The target, a bacterial polymerase beta nucleotidyltransferase domain-containing protein: MAQRPRALHLEAARQRLEEREQTVLNRNAKLQQQANEEANAMVALIARNYNPRRIYQWGSLLRPGAFKPYSDIDIAIEGVTDAERFFGLLGEVQTLSRFPLDIVQLEKIAPEYADDIRRHGKIVYERE

The starting design, a 71-residue minibinder: MDRFDRRTLRHILQEARQDPRAFRRYVKRAIARGVFSPPLSEAFQRAARDPDLLRRISPDRFLRYLESLMR

Predicted structure:
């Protein structure tokens, strides 16, 4: 008998928690949509201006609901190997994104890391 | 960190060691575009002005210096 007011109070608290969780999920979904748009613009710019062989993405952008405010946009580039062209590419893509960037030349990173990207990454551009 | 993950910053510094002239041009343009934080601008300008700095100091040691400036 004395527990009815407590049970109603607990249910209201649970509903408020669920509403907060939904608000966070909605915000993160909007952030992921923005990050995808920026990543797509970067891929298009790189493909257009630098003639890469392949571009990979990996990480939380590939998984719905996994992208957080502190998440990276993760891009690996194959076939742009000279430093001057890579630095030019970096300078251009830096202006396209508000998110942290993880951008690497696939030929110039540790072999086991490159293999991991090739296995688990998504090819988002490939030269014909 | 600024707009680059630590792994990308290490990669940039490794490439800068191999081609200091290209790195200096990149840093100059990036500063003009305003894309670096003040700590990153200071650290990268120092590395760009001293062509032997990155030969004497490993990328990881340079990154720890950079990270201390960002606190």
């Amino acid at each position: 008998m004395a527990q009815r007011p407590r049970a109603l109070h607990l249910e209201a608290a649970r509903q408020r928690l669920e509403e907060r969780e939904q608000t966070v999920l909605n915000r993160n979904a909007k952030l992921q949509q923005q990050a995808n748009e920026e990543a797509n613009a970067m891929v298009a710019l790189i493909a257009r201006n630098y003639n890469p062989r392949r571009i990979y993405q990996w990480g939380s952008l590939l998984r719905p609901g996994a992208f957080k405010p502190y998440s990276d946009i993760d891009i690996a580039i194959e076939g742009v190997t000279d430093a001057e062209r890579f630095f030019g590419l970096l300078g251009e893509v830096q202006t396209l994104s508000r998110f942290p960037l993880d951008i690497v030349q696939l030929e110039k990173i540790a072999p086991e890391y490159a293999d991991d990207i090739r296995r688990h990454g998504k090819i988002v551009y490939e030269r014909e | 960190m600024d707009r680059f993950d630590r792994r990308t910053l290490r990669h940039i510094l490794q490439e800068a060691r191999q081609d200091p002239r290209a790195f200096r041009r990149y840093v100059k343009r990036a500063i003009a575009r305003g894309v670096f934080s003040p700590p990153l601008s200071e650290a990268f300008q120092r590395a760009a002005r001293d062509p032997d700095l990155l030969r004497r100091i490993s990328p990881d040691r340079f990154l720890r210096y950079l990270e201390s400036l960002m606190r």

The site comprised a target helix bearing F86, F87, L90 and Q94, a neighboring strand running from L101 to Q105, and loop residues such as S97 and K108. The binder's N-terminal loop made backbone hydrogen bonds with target L101, its first helix lay along the strand and the nonpolar patch beside it, and its second helix covered F87 and L90. Every structure and every change in binding described here came from computation, not experiment. Each round mutated the best design so far, the incumbent.

Round 1 paired E15D with Y26K and was predicted to weaken binding greatly. Binder E15 had formed a salt bridge with target K108, while Y26 had covered F87 and L90 and hydrogen-bonded to Q94. The variant could not be placed reliably. Aspartate has less reach and lysine lacks a ring, so either could have been responsible.

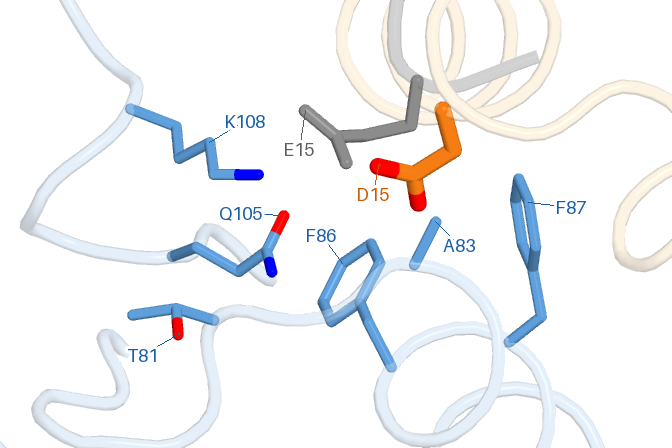
E15D laid onto the earlier pose near target F87 and K108, with the old side chain gray, the new one orange and target residues blue. These views use one predicted model apiece and draw its polar contacts as dashes; the description keeps to bonds found in a majority of the models.

In round 2, H11L alone was far inferior by the score. The histidine had nestled among target F86, Q105 and K108, hydrogen-bonding to Q105. No dependable pose emerged with leucine, suggesting that this spot needed a polar or flat side chain.

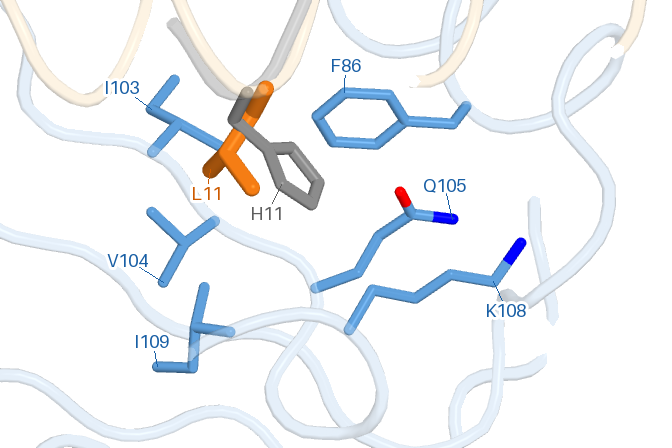
H11L laid onto the earlier pose, beside target F86, Q105 and K108.

Round 3 combined F4S, D5Y and T8H, which were computed to be highly unfavorable. Binder F4 had leaned on target L90, Q94 and L101, D5 had lain against the strand, and T8 had hydrogen-bonded to D102 and the I103 backbone. Added bulk may have crowded the strand, but the pose was too uncertain to tell.

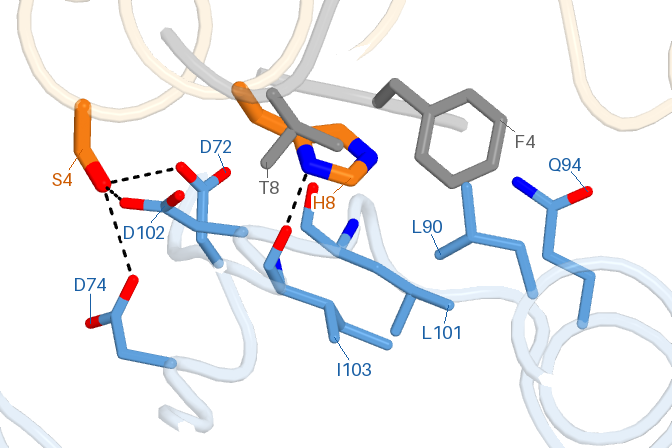
T8H and F4S with target L90, Q94, L101, D102 and I103.

D5S, E15F and R33G, in round 4, were predicted to weaken binding sharply. They removed a charge near target D72 and D102, the salt bridge to K108, and a side chain that hydrogen-bonded to the G91 backbone. With no credible pose, their effects could not be separated.

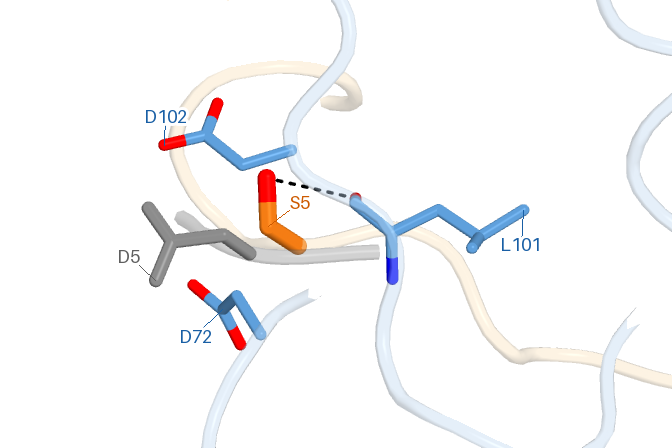
D5S near target D72, L101 and D102.

Round 5 brought R7A, A16R and R25I, and was much inferior by the score. Binder R7 and R25 had formed salt bridges with target D102 and E84, while A16 had only grazed F87. Losing both bridges or enlarging position 16 might explain why the model found no convincing placement.

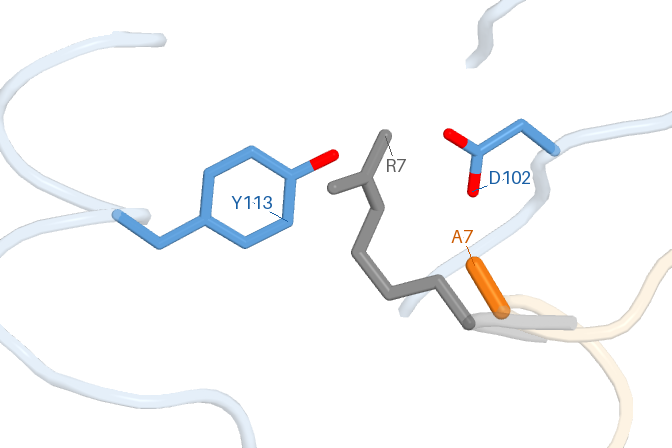
R7A laid onto the earlier pose, with target D102 and Y113.

In round 6, D5S, R7T and Q18E were predicted to strengthen binding. Binder D5 had sat close to the acidic target residues D72 and D102. Serine kept the backbone bond to L101 and hydrogen-bonded to D102, plausibly relieving repulsion. T7 gave up the arginine's bonds to D102 and Y113, while E18 gained a salt bridge with K108. All three entered the incumbent, showing that neither D5S nor the loss of R7 was necessarily harmful.

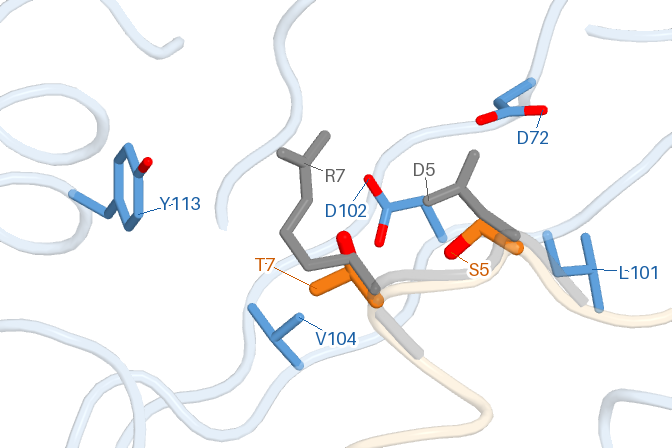
D5S and R7T with target D72, L101, D102, V104 and Y113.

F4L and A30M were computed to be favorable in round 7 and were carried forward. Leucine retained contact with target Q94 but not with L90 or L101, while methionine reached G91. Glycine leaves a helix surface open, which a long, flexible side chain can cover, though neither mutation was tested alone.

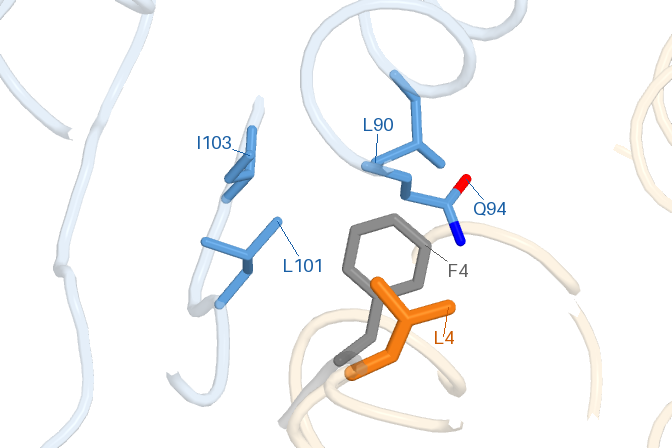
F4L among target L90, Q94, L101 and I103.

Round 8 tried T7S, A22Y and F23I, a set far inferior by the score. Binder T7 had made little contact, but A22 and F23 had both rested against target F87. Enlarging one and removing the other's ring may have spoiled that fit, although the pose was unreliable.

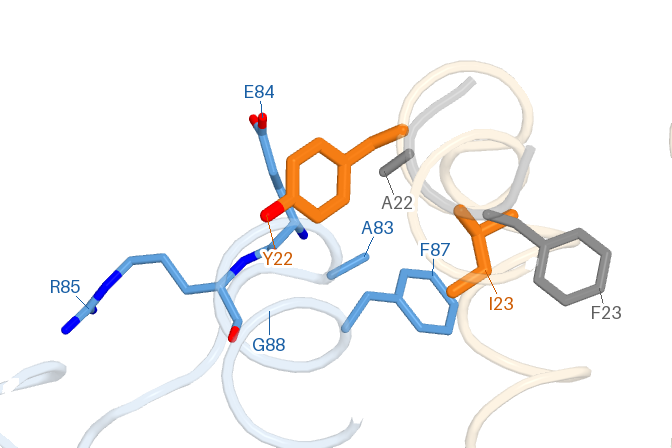
A22Y and F23I laid onto the earlier pose, near target E84 and F87.

E15A, alone in round 9, was predicted to strengthen binding and joined the incumbent. Alanine kept contact with target A83 and F87 but surrendered F86 and the salt bridge to K108. With binder E18 already paired to that lysine, a charge against this largely nonpolar patch perhaps cost more than it returned.

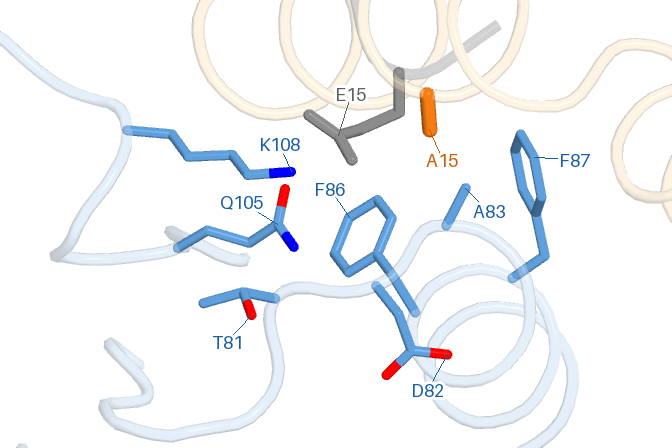
E15A with target A83, F86, F87 and K108.

For round 10, L4K was computed to be strongly unfavorable. The leucine had lain against target Q94, whereas lysine formed salt bridges with D72 and D74. Binder R3 and S5 lost their backbone hydrogen bonds to L101, so the new charge pairs apparently drew the loop away from a more valuable arrangement.

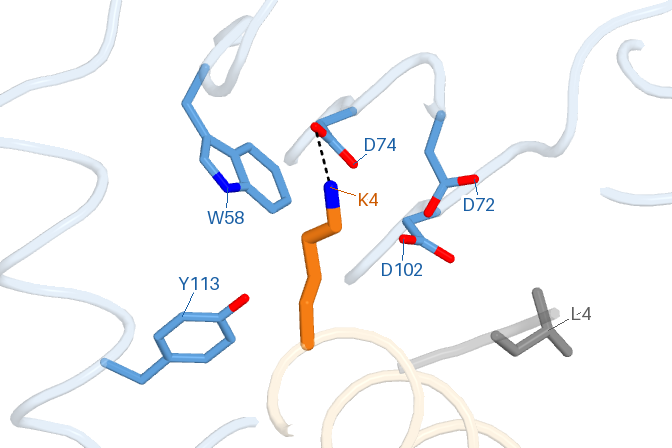
L4K near target D72, D74 and D102, with the old binder laid onto the new pose.

Round 11 made E18Y, which was inferior by the score. The salt bridge to target K108 vanished, and tyrosine found no lasting partner. Despite new hydrogen bonds to L101 elsewhere, the result suggested that the negative charge was useful.

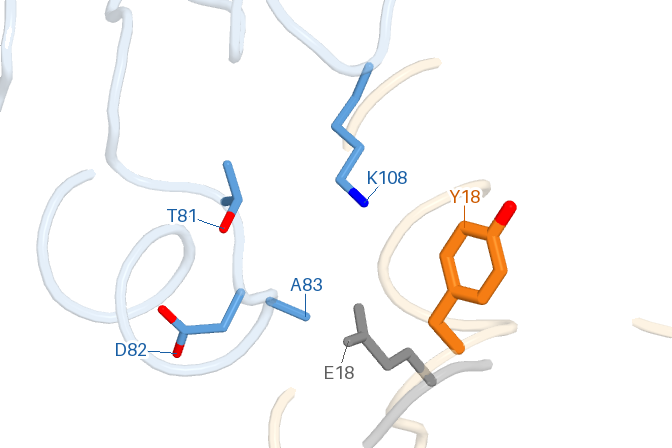
E18Y with target A83 and K108.

Q14E, R33N and V35E left predicted binding about unchanged in round 12, and the incumbent stayed. Binder position 14 still only brushed target K108, while positions 33 and 35 loosened their contacts with T95 and Q94. These peripheral contacts seemed to matter little.

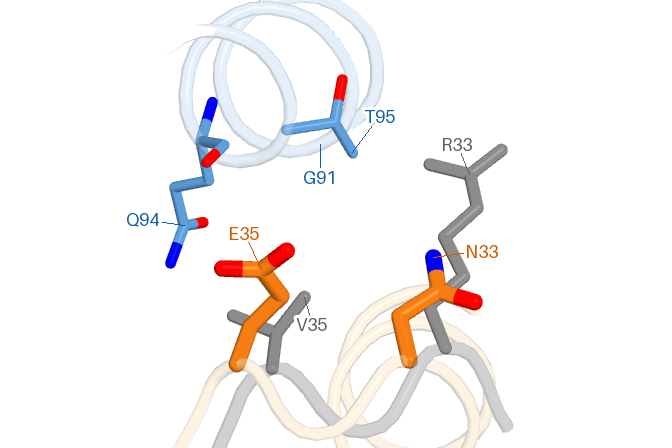
V35E and R33N beside target G91, Q94 and T95.

In round 13, R3K, A15S and A16K were predicted to weaken binding substantially. K3 kept the backbone bond to target L101 and hydrogen-bonded to the Q94 and S97 backbones. S15 lost contact with A83, and K16, like alanine, hardly met F87. These modest shifts did not explain so large a drop.

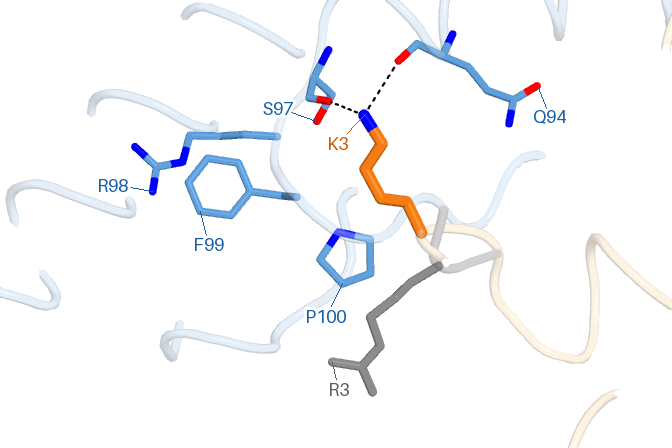
R3K with target Q94, S97, R98, F99 and P100.

Round 14 coupled R3K with A15W and was computed to be roughly neutral, so neither was kept. K3 again held target L101. Tryptophan extended beyond A83 and F87 to D82, F86 and K108, and hydrogen-bonded to Q105. Position 15 evidently had room, but more contact brought no net gain in this pairing. The result also hinted that round 13 had suffered from A15S or A16K.

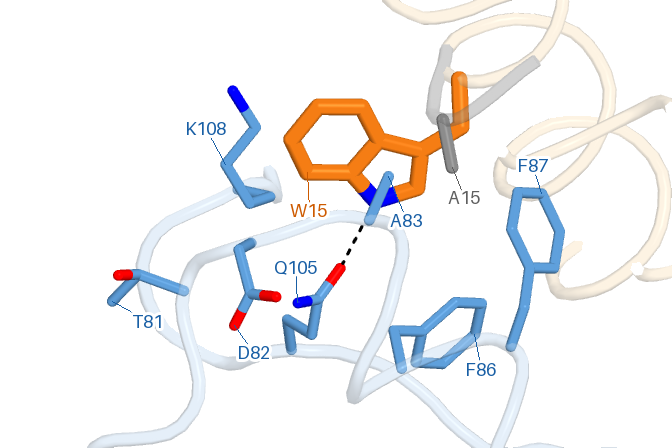
A15W among target D82, A83, F86, F87, Q105 and K108.

T8E, D19Y and M30A, in round 15, were markedly inferior by the score and gave no trustworthy pose. Binder T8 had touched target L90 and hydrogen-bonded to the I103 backbone, D19 had been near the like-charged E84, and M30 had covered G91. Glutamate between L90 and the acidic D102 was a plausible but unproven cause.

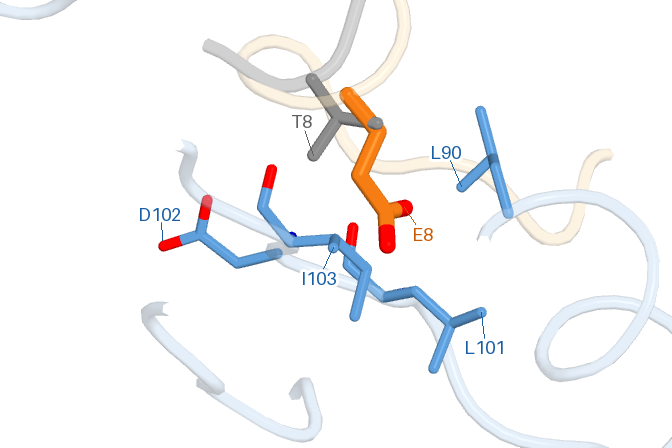
T8E laid onto the earlier pose, with target L90, D102 and I103.

Round 16 introduced D2R, A16G and A47F, which were predicted to strengthen binding and were retained. Where aspartate had made no steady contact, R2 hydrogen-bonded to the target S97 backbone and lay along S97 and R98. G16 still only skimmed F87, and F47 stayed clear of the target. The contacts pointed to R2, though no variant isolated it.

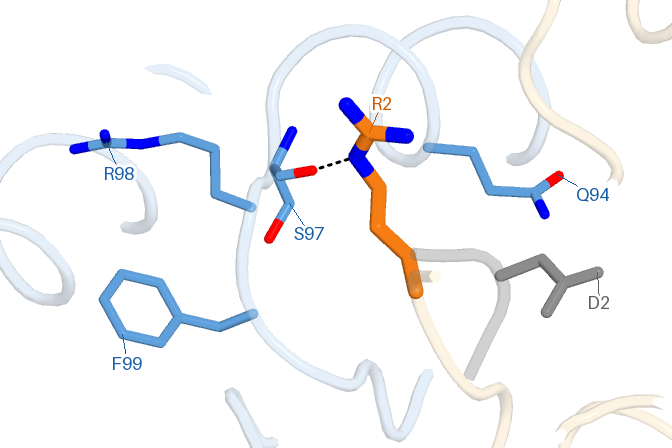
D2R beside target S97 and R98.

In round 17, S5N, T8A and F36Y were computed to be very unfavorable. Binder S5 and T8 had hydrogen-bonded to target D102 and I103, whereas F36 had been marginal. The pose became uncertain, perhaps because both hydroxyls facing the strand were gone.

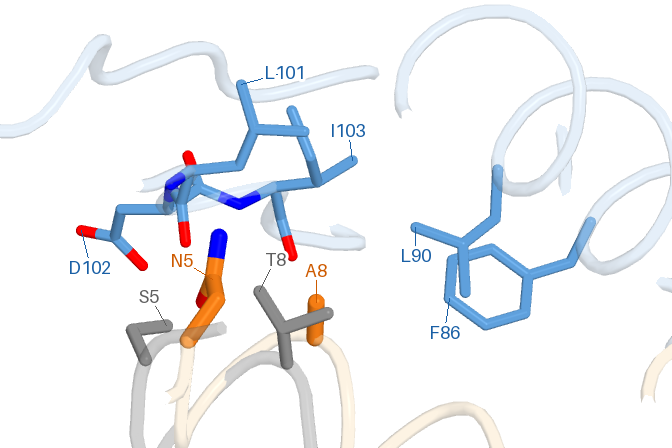
S5N and T8A laid onto the earlier pose, with target L90, L101, D102 and I103.

The best design came from round 16 and carried D2R, F4L, D5S, R7T, E15A, A16G, Q18E, A30M and A47F. It was far superior to the start by the score, with a confidently modelled interface.

Its sequence: MRRLSRTTLRHILQAGREDPRAFRRYVKRMIARGVFSPPLSEAFQRFARDPDLLRRISPDRFLRYLESLMR

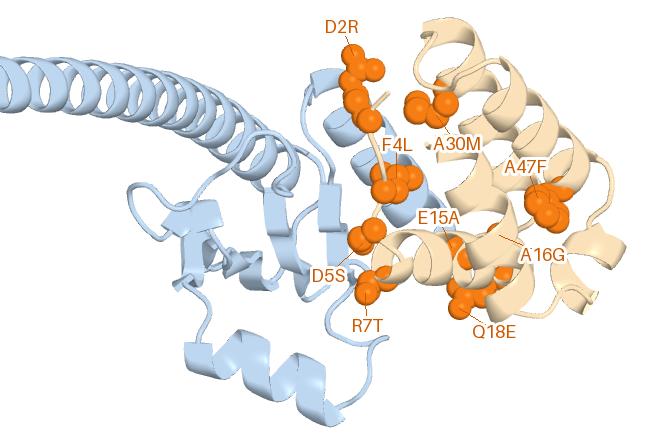
The final complex, target pale blue and binder pale orange, with side chains that differ from the start as orange spheres.

Overall, the predictions favored a binder that held the target strand through backbone bonds from positions 3 and 5 to L101, with small hydroxyl side chains at 5 and 8 facing D102 and I103. They favored histidine at 11 beside Q105, an acid at 18 for K108, and alanine over glutamate at 15. Binder I12, A22, F23 and Y26 covered the target's F87 and L90 patch throughout, while R2 against S97 and M30 over G91 arrived in improving combinations.

The clearest changes to avoid, each tested alone, were lysine at 4, leucine at 11 and tyrosine at 18. Replacing T8, disturbing the rings at 23 and 26, or putting a long basic side chain at 16 also accompanied large predicted losses, though only alongside other mutations.